Mutations in an antibody Fv modelled against nitrogen regulatory protein P-II

Target, nitrogen regulatory protein P-II from a hydrothermal vent metagenome: MKLIRCYTRAENLDNIREKLFEAGAPGMSVMDALGIGKPLSQVEATGSDDASYLPQFKKRIMIEVAVDDKDCDDLVATLAEVCRTGSLGDGKIFIIPLDDAVRVRTGERGTQSLY

Starting Fv: VH: EVQLQQSGPELVQPGASVKISCKTSGYTSTYDIFHWVKQSHGKSLEWIGGIFPLLLRISYKQSFKDKATLTVDKSSSTAYMELNSLTSEDSAVYYCATHKGRYWGQGTLVTVSA VL: DILLTQSPAILSVSPGERVSFSCRASQSVGRRLHWFQQRINGSPRLLIEYASKSFSGIPSRFSGSGSGTDFTLTINSVESEDIADYYCQQSYDKPRTFGSGTKLEIK

Predicted starting complex, target first:
Amino acid sequence: MKLIRCYTRAENLDNIREKLFEAGAPGMSVMDALGIGKPLSQVEATGSDDASYLPQFKKRIMIEVAVDDKDCDDLVATLAEVCRTGSLGDGKIFIIPLDDAVRVRTGERGTQSLY
Amino acid sequence: EVQLQQSGPELVQPGASVKISCKTSGYTSTYDIFHWVKQSHGKSLEWIGGIFPLLLRISYKQSFKDKATLTVDKSSSTAYMELNSLTSEDSAVYYCATHKGRYWGQGTLVTVSA
Amino acid sequence: DILLTQSPAILSVSPGERVSFSCRASQSVGRRLHWFQQRINGSPRLLIEYASKSFSGIPSRFSGSGSGTDFTLTINSVESEDIADYYCQQSYDKPRTFGSGTKLEIK
Repeated sequence: MKLIRCYTRAENLDNIREKLFEAGAPGMSVMDALGIGKPLSQVEATGSDDASYLPQFKKRIMIEVAVDDKDCDDLVATLAEVCRTGSLGDGKIFIIPLDDAVRVRTGERGTQSLY
Repeated sequence: EVQLQQSGPELVQPGASVKISCKTSGYTSTYDIFHWVKQSHGKSLEWIGGIFPLLLRISYKQSFKDKATLTVDKSSSTAYMELNSLTSEDSAVYYCATHKGRYWGQGTLVTVSA
Repeated sequence: DILLTQSPAILSVSPGERVSFSCRASQSVGRRLHWFQQRINGSPRLLIEYASKSFSGIPSRFSGSGSGTDFTLTINSVESEDIADYYCQQSYDKPRTFGSGTKLEIK
């Protein structure tokens, strides 16, 4: 079992939802996030030799989907395609192994609790 | 526009190897899973395997594990399938396709002659 | 491996008729069943994904239905350009498998 965690631009949410369910995702969770990437622009660095540049927080969303191992690659490919522009801020996808999962309502465990 | 261009037909002797190329254009192959499919004359389609270059993962149908080798050259956006130890049973058209099957190569005819 | 059984092997119909193609899976594949058209000397063409979803570029006369083990592709009004072989394919488990196909002929 894997937990797929994706940080991306908030405007991608509707397209991600559509494409993940087309790809057979059993569900998804979305959270608001603030993120900071690498420092921007050499202009701030060159404007003052000793000036530090602080990147600004940007609004992001974080999406989580838990799936069986056999479905993981399909969903990662889908997220990567939807989120990519080639530009700074495309985000990151983390693939996290899961020891177990429990459906709270029924007590089902493992992959059957995800679907 | 997305295109998958495969290498041309191969006429080969038994025991030889062939390497079929599948070049993508208008599409970022680094972020997709590419599949290879065999179609013998007058027969249905048979999945050979798939390669996910982003995660360096390859899967094969069991019957093709010792027959086919899938690779990708990310810098040229080209996927490859090598078939070894060819026999007449390997004579077929071979296709590459994108993960969802929305785009297919034109097919590569492999003919294994005696 | 999940066996996909297509029936009939050949459908022969007149232009404008409604036709249906059957595909049965040896076990449940949920909605992960897809339909392909292959014209003579052509590559496979995706018609319907996930049992019933069409996409841009596919004529509206094509539709799909079913889930689990029983699936149907329907052409509401057959046209001469629809002469082809039709395959179902499952992506629920590896290896992905295809049905044996149904050939559509126009009288």

The site comprised two largely acidic helical stretches, Glu18 to Ala23 and Lys70 to Glu81, together with loop residue Arg84 and strand residue Ile95. Target residues carry no prefix here, whereas H: and L: mark the antibody's heavy and light chains, each numbered sequentially. All structures and binding effects were predicted by computation, not measured experimentally.

Initially, H:Tyr31 lay against Ala80 and Arg84, while H:Ile33, H:Phe52 and H:Leu55 covered Asp73, Val76, Ala77 and Ile95. H:Arg57 paired with Asp73, and H:His99 hydrogen-bonded to Asp74. The light chain met Glu22, Ala23, Lys70, Asp71 and Asp74. Each step was built on, and compared with, the best design so far, called the reference.

1. The mutation H:H99R in CDR-H3 was predicted to be strongly beneficial and became the reference. Histidine had hydrogen-bonded to Asp74; arginine lay along Asp74 and Ala77, hydrogen-bonded to Thr78 and formed a salt bridge with Glu81. Its length and positive charge probably suited this acidic helix. Nearby, Asp74 gained contact with H:Ile33 and switched its salt bridge from L:Arg32 to L:Arg96. L:Arg32 also lost its bond to the Ala23 backbone and approached the like-charged Lys70.

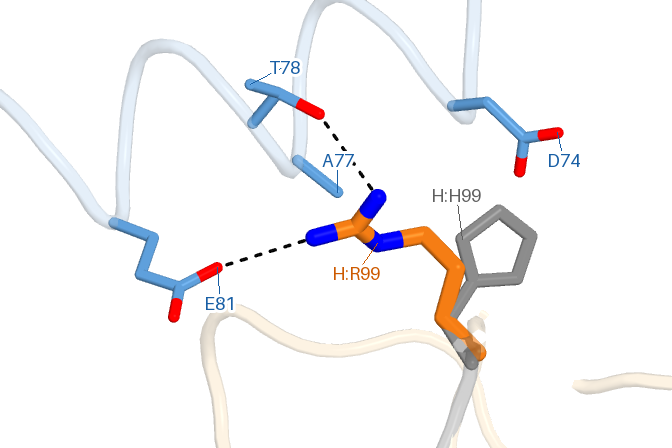
H:H99R is shown with Asp74, Ala77, Thr78 and Glu81, with the old side chain gray, the new one orange and target residues blue. In every panel, a dashed line is a polar contact in that particular model; some don't hold up in repeat predictions, and the text doesn't count them.

2. H:L55F in CDR-H2 was far inferior by the score and was discarded. Leucine had rested on the hydrophobic pair Val76 and Ile95, but the variant could not be placed reliably on the target. The patch may favor a smaller, aliphatic side chain, although there were no dependable new contacts to support this inference.

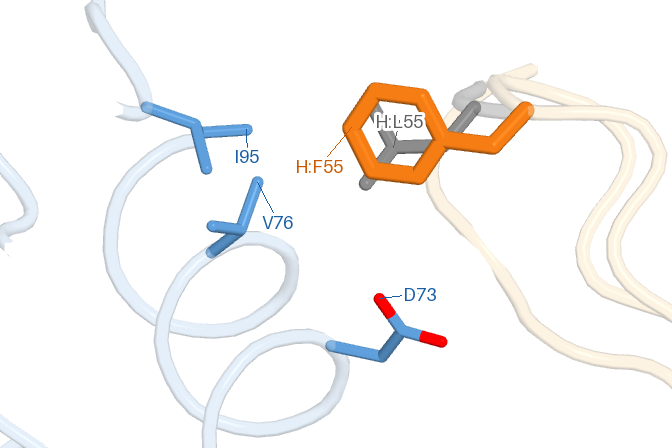
H:L55F is shown beside Asp73, Val76 and Ile95.

3. H:Y31F in CDR-H1 was predicted to be neutral, leaving the reference unchanged. Both rings lay against Ala80 and Arg84, suggesting that the tyrosine hydroxyl contributed little. Elsewhere, H:Lys100 gained a salt bridge with Glu81 and L:Arg32 moved its hydrogen bond from the backbone of Gly24 to that of Ala23, without net benefit.

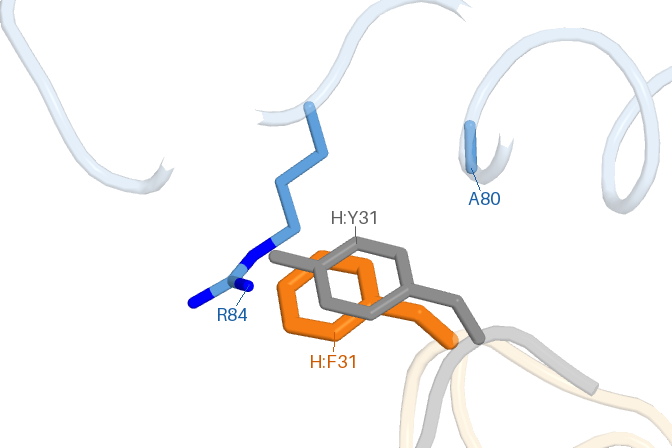
H:Y31F is shown with Ala80 and Arg84.

4. H:I33E, H:F52Y, H:L55Q and H:R57L together had a large negative predicted effect and were not kept. The original residues had covered Asp73, Asp74, Val76, Ala77 and Ile95; the variant had no reliable binding arrangement. Placing glutamate near two aspartates, removing the salt bridge to Asp73 and making the hydrophobic contacts more polar could each have contributed.

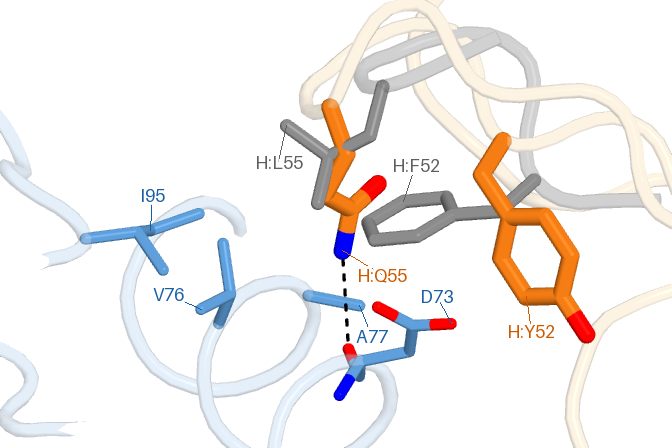
H:L55Q and H:F52Y appear with Asp73, Val76, Ala77 and Ile95.

5. The combination of H:Y31H, H:F52I, H:L54N and L:Y92S was predicted to be strongly deleterious and was dropped. In the reference, H:Tyr31 and H:Phe52 spanned the surface from Asp73 to Arg84, H:Leu54 grazed Val76 and Ala80, and the L:Tyr92 backbone bonded to Lys70. The new complex was too uncertain to interpret, so weakened aromatic packing remained only a plausible cause.

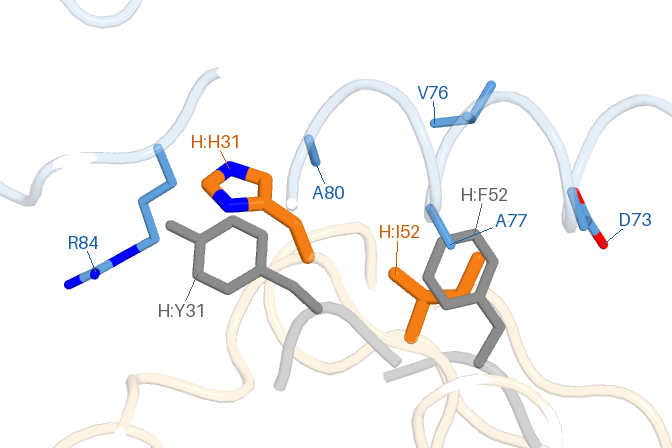
H:Y31H and H:F52I appear with Asp73, Val76, Ala77, Ala80 and Arg84.

6. L:Y92F in CDR-L3 was about level with the reference by the score and was not adopted. The hydrogen bond to Lys70 persisted, as expected for a bond made by the antibody's main chain, which removing the hydroxyl left intact.

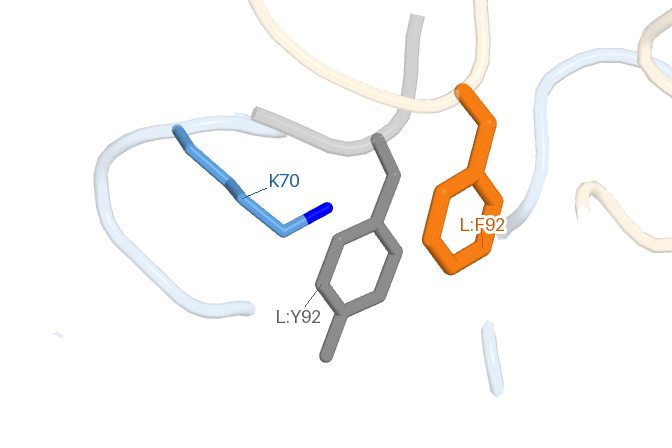
L:Y92F is shown next to Lys70.

7. H:T28D, H:Y31F, H:R57H and H:K100H were jointly predicted to be beneficial, and all entered the reference. H:Asp28 formed a salt bridge with Arg84 where threonine had made a hydrogen bond, and H:Phe31 preserved the packing on Ala80 and Arg84. H:His57 stayed against Asp73, with a hydrogen bond replacing the salt bridge. The marginal contact of H:100 shifted from Glu22 to Asp74, while hydrogen bonds from H:Arg99 to Thr78 and from L:Arg32 to the Gly24 backbone disappeared. The new charge pair at Arg84 may have helped, but its contribution was not isolated.

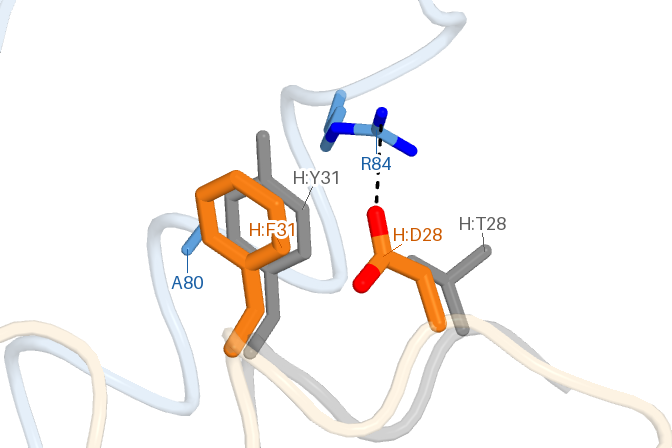
H:Y31F and H:T28D are shown with Ala80 and Arg84.

8. For L:S54L in CDR-L2, the predicted effect was neutral, and serine was retained. Neither residue made a persistent contact with the target, which probably explained why added hydrophobicity made no difference.

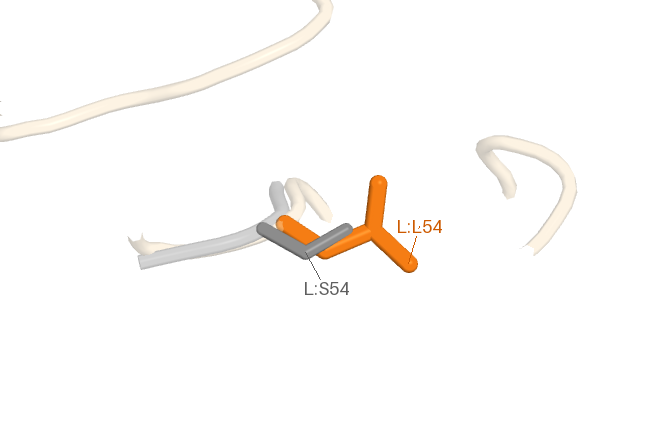
L:S54L is shown with no target residue near enough to draw.

9. A variant carrying H:F52Y, H:R102W, L:Y92R and L:D93A was far inferior by the score and was set aside. No dependable model of its complex emerged. The mutations added a hydroxyl to the ring lying on Asp73, Val76 and Ala77, and removed the charge that had paired H:Arg102 with Glu81. They also made CDR-L3 more positive beside Lys70. Any of these changes might have been unfavorable.

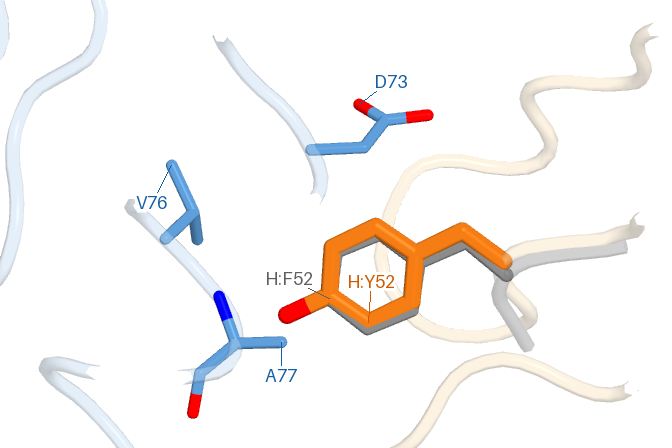
H:F52Y is shown with Asp73, Val76 and Ala77.

10. H:L54V, H:L55A and L:Y50W had a strongly negative predicted effect, so the reference stood. Valine lost the light contact of H:Leu54 with Val76, and alanine gave up the packing of H:Leu55 on Ile95, merely brushing Asp73. Tryptophan kept the contacts of L:Tyr50 with Glu22 and Ala23, reached Gly24 and hydrogen-bonded to the Glu22 backbone. H:His100 and L:Arg32 also gained contacts. Uncovering the hydrophobic patch may have outweighed these additions, although a cost from tryptophan could not be excluded.

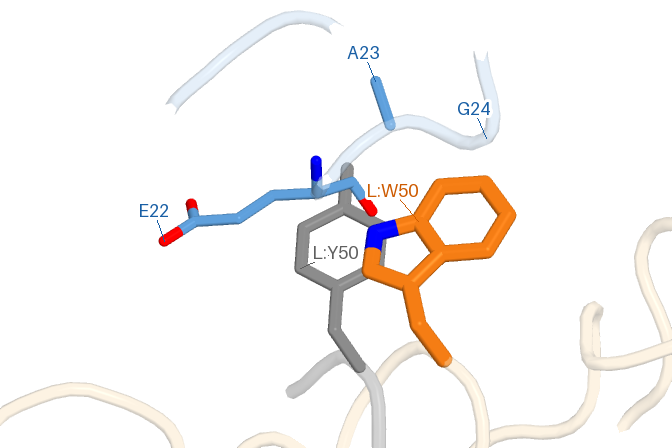
L:Y50W is shown with Glu22, Ala23 and Gly24.

11. Together, H:I33F, H:L54F and H:R99H were predicted to be highly deleterious and were rejected. H:Ile33 had sat against Asp73, Asp74 and Ala77, H:Leu54 had skimmed Val76, and H:Arg99 had paired with Glu81. The variant's placement was unresolved. Reversing step 1 was a likely cost, possibly compounded by the bulk of two new rings.

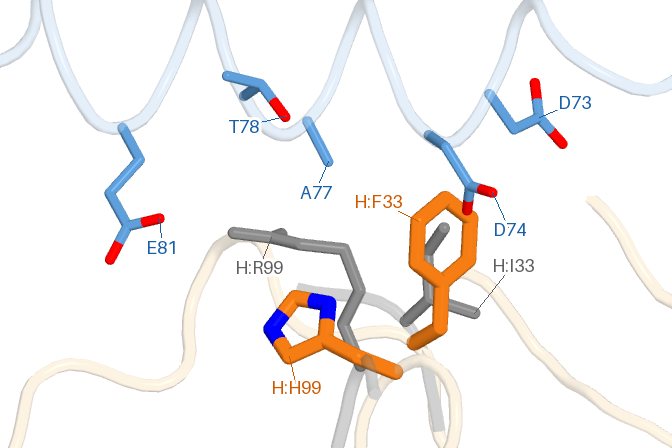
H:I33F and H:R99H appear with Asp73, Asp74, Ala77, Thr78 and Glu81.

12. L:Y92F, now made on the reference from step 7, had a neutral predicted effect and was not carried forward. Its backbone hydrogen bond to Lys70 again survived, so the hydroxyl appeared dispensable in both backgrounds.

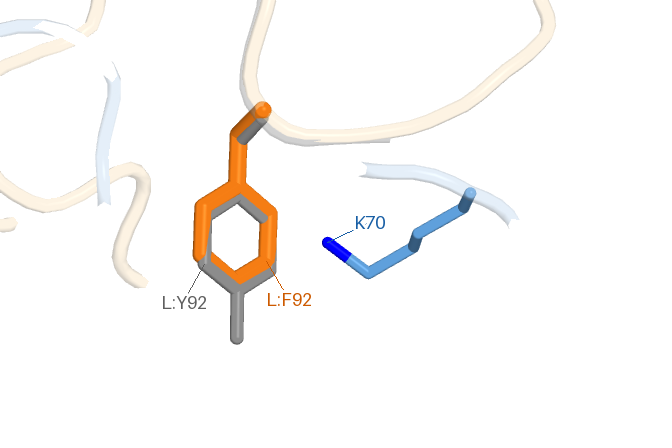
L:Y92F is drawn alongside Lys70.

13. With H:D28N, H:F31V, H:F52R and L:D93G, the design was far inferior by the score and was not retained. Its contacts could not be assigned with confidence. The mutations removed the charge partner of Arg84, the ring on Ala80 and Arg84, the ring on Asp73, Val76 and Ala77, and an acid near Lys70. Arginine seemed a poor match for the nonpolar Val76 and Ala77, but the individual costs were inseparable.

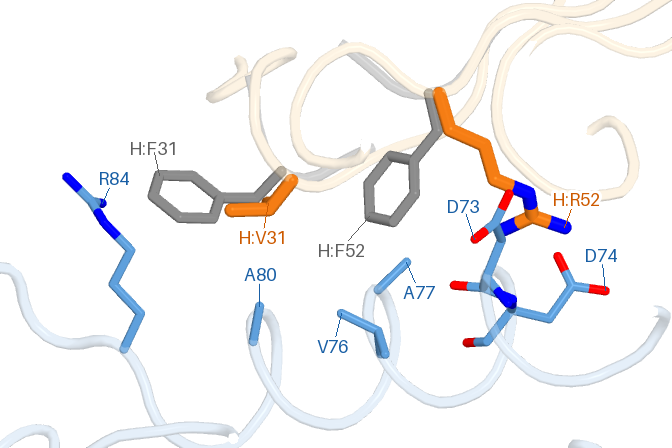
H:F52R and H:F31V are laid onto the earlier design's pose, with Asp73, Asp74, Val76, Ala77, Ala80 and Arg84.

14. With H:F34I, H:L56D and L:R96Y, the design was superior by the score and became the reference. Neither heavy-chain position touched the target steadily before or after, and tyrosine gave up the salt bridge from L:Arg96 to Asp74. However, Asp74 gained salt bridges with H:Arg99 and L:Arg32 and a hydrogen bond with H:His100, while losing contact with H:Ile33. L:Arg32 also no longer sat close to Lys70. The benefit may thus have come indirectly from reorganization around Asp74, though it could not be credited to one mutation.

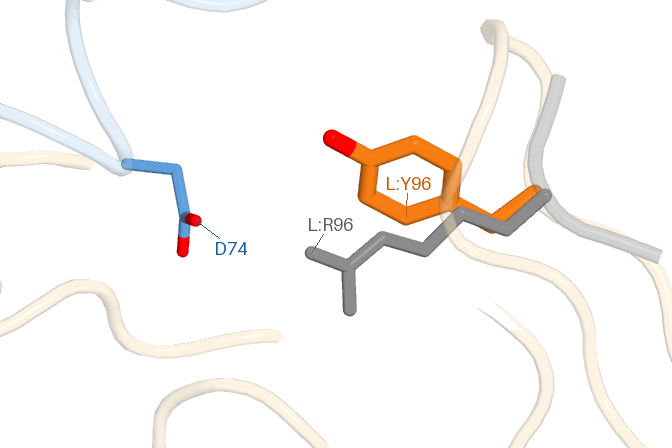
L:R96Y is shown with Asp74.

15. The predicted effect of H:L55F, H:H100K and L:S91V was negative, and none was kept. Phenylalanine touched Val76 as well as Ile95, while L:91 remained without steady contact. Lysine traded the hydrogen bond of H:His100 to Asp74 for a salt bridge with Glu81, and both it and H:Arg102 lay near the like-charged Lys19. L:Arg32 lost its salt bridge with Asp74. Repulsion and poorer engagement of Asp74 were plausible causes, as was H:L55F itself, given step 2.

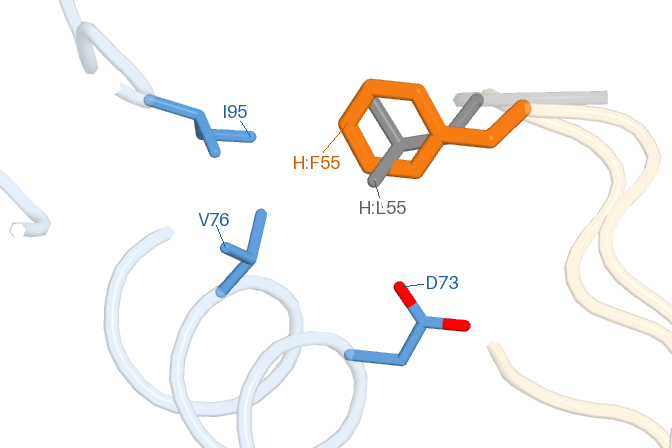
H:L55F is drawn with Asp73, Val76 and Ile95.

16. The set H:I33V, H:R99E, L:Y50L and L:D93L was predicted to be strongly deleterious and was discarded. No trustworthy complex was obtained. Glutamate put a negative charge where arginine had bridged Asp74 and Glu81, probably turning attraction into repulsion. The other mutations altered residues touching Asp73, Glu22, Ala23 and, faintly, Lys70, and may have added to the loss.

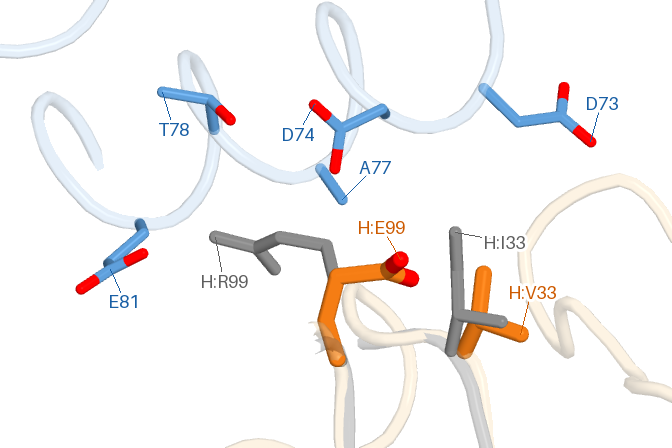
H:R99E and H:I33V are laid onto the earlier design's pose, with Asp73, Asp74, Ala77, Thr78 and Glu81.

17. Combining H:L55F, H:H57T, H:R99L and H:H100K gave a large negative predicted effect, and the reference was unchanged. The variant's position on the target was uncertain. Leucine could not reproduce the salt bridges of H:Arg99, and both histidines that had bonded to Asp73 and Asp74 were replaced. Disruption of this polar network probably mattered, alongside the previously unfavorable H:L55F.

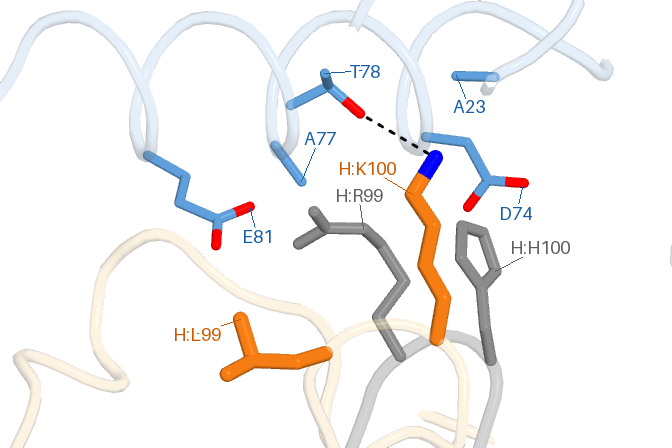
H:R99L and H:H100K appear with Ala23, Asp74, Ala77, Thr78 and Glu81.

18. H:S29F, H:I34F and H:R99H were together inferior by the score and were not adopted. H:29 and H:34 had no lasting target contact in either form. H:His99 touched and hydrogen-bonded to Asp74 but lacked arginine's salt bridges and its packing on Ala77. H:His100 also lost its bond to Asp74, and L:Tyr92 its packing on Lys70. Consistent with step 1, histidine seemed too short and too weakly charged to span Asp74 and Glu81.

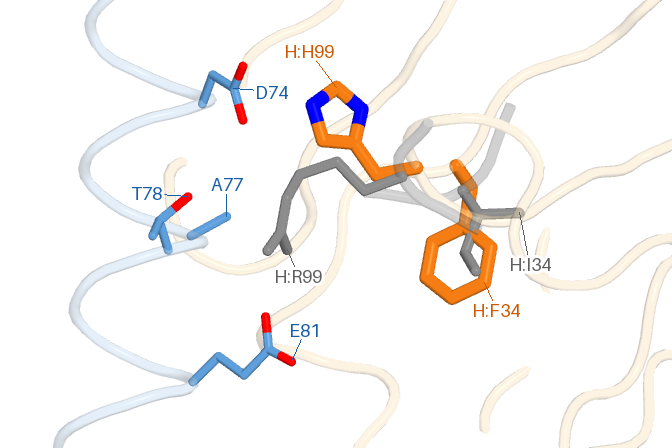
H:R99H and H:I34F appear with Asp74, Ala77, Thr78 and Glu81.

The best design overall was the reference from step 14, which was far superior to the start by the score and had a confidently predicted interface. It carried H:T28D, H:Y31F, H:F34I, H:L56D, H:R57H, H:H99R, H:K100H and L:R96Y.

Final Fv: VH: EVQLQQSGPELVQPGASVKISCKTSGYDSTFDIIHWVKQSHGKSLEWIGGIFPLLDHISYKQSFKDKATLTVDKSSSTAYMELNSLTSEDSAVYYCATRHGRYWGQGTLVTVSA VL: DILLTQSPAILSVSPGERVSFSCRASQSVGRRLHWFQQRINGSPRLLIEYASKSFSGIPSRFSGSGSGTDFTLTINSVESEDIADYYCQQSYDKPYTFGSGTKLEIK

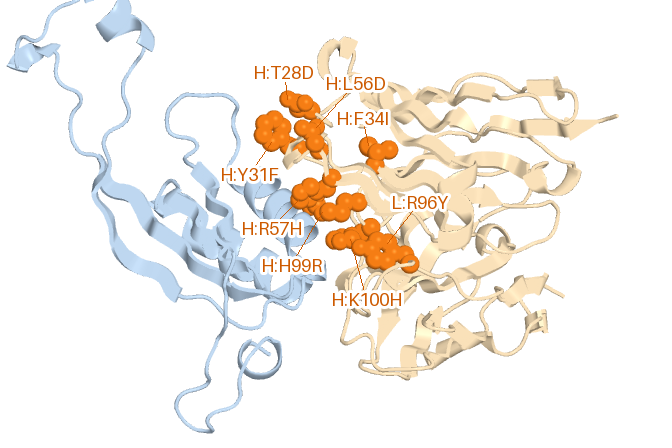
The whole final complex is shown with the target pale blue, the binder pale orange and side chains differing from the start as orange spheres.

The predictions most clearly favored a long, positive side chain at H:99, with arginine bridging Asp74 and Glu81. Around it, the preferred design offered H:His57 to Asp73, H:His100 to Asp74, H:Arg102 to Glu81 and L:Arg32 to Asp71 and Asp74, while the acidic H:Asp28 met Arg84. These supporting residues were never varied singly.

For packing, the predictions favored tyrosine or phenylalanine at H:31 and leucine at H:55, against Ile95. They also supported keeping H:Phe52 over Val76 and Ala77, H:Ile33 against Asp73 and L:Tyr50 on Glu22 and Ala23, although these were replaced only in combinations. L:92 bonded to Lys70 through its backbone and tolerated phenylalanine. The predictions disfavored phenylalanine at H:55, as well as combinations that shrank that residue or made it polar, replaced H:Phe52, or removed or reversed the charge at H:99.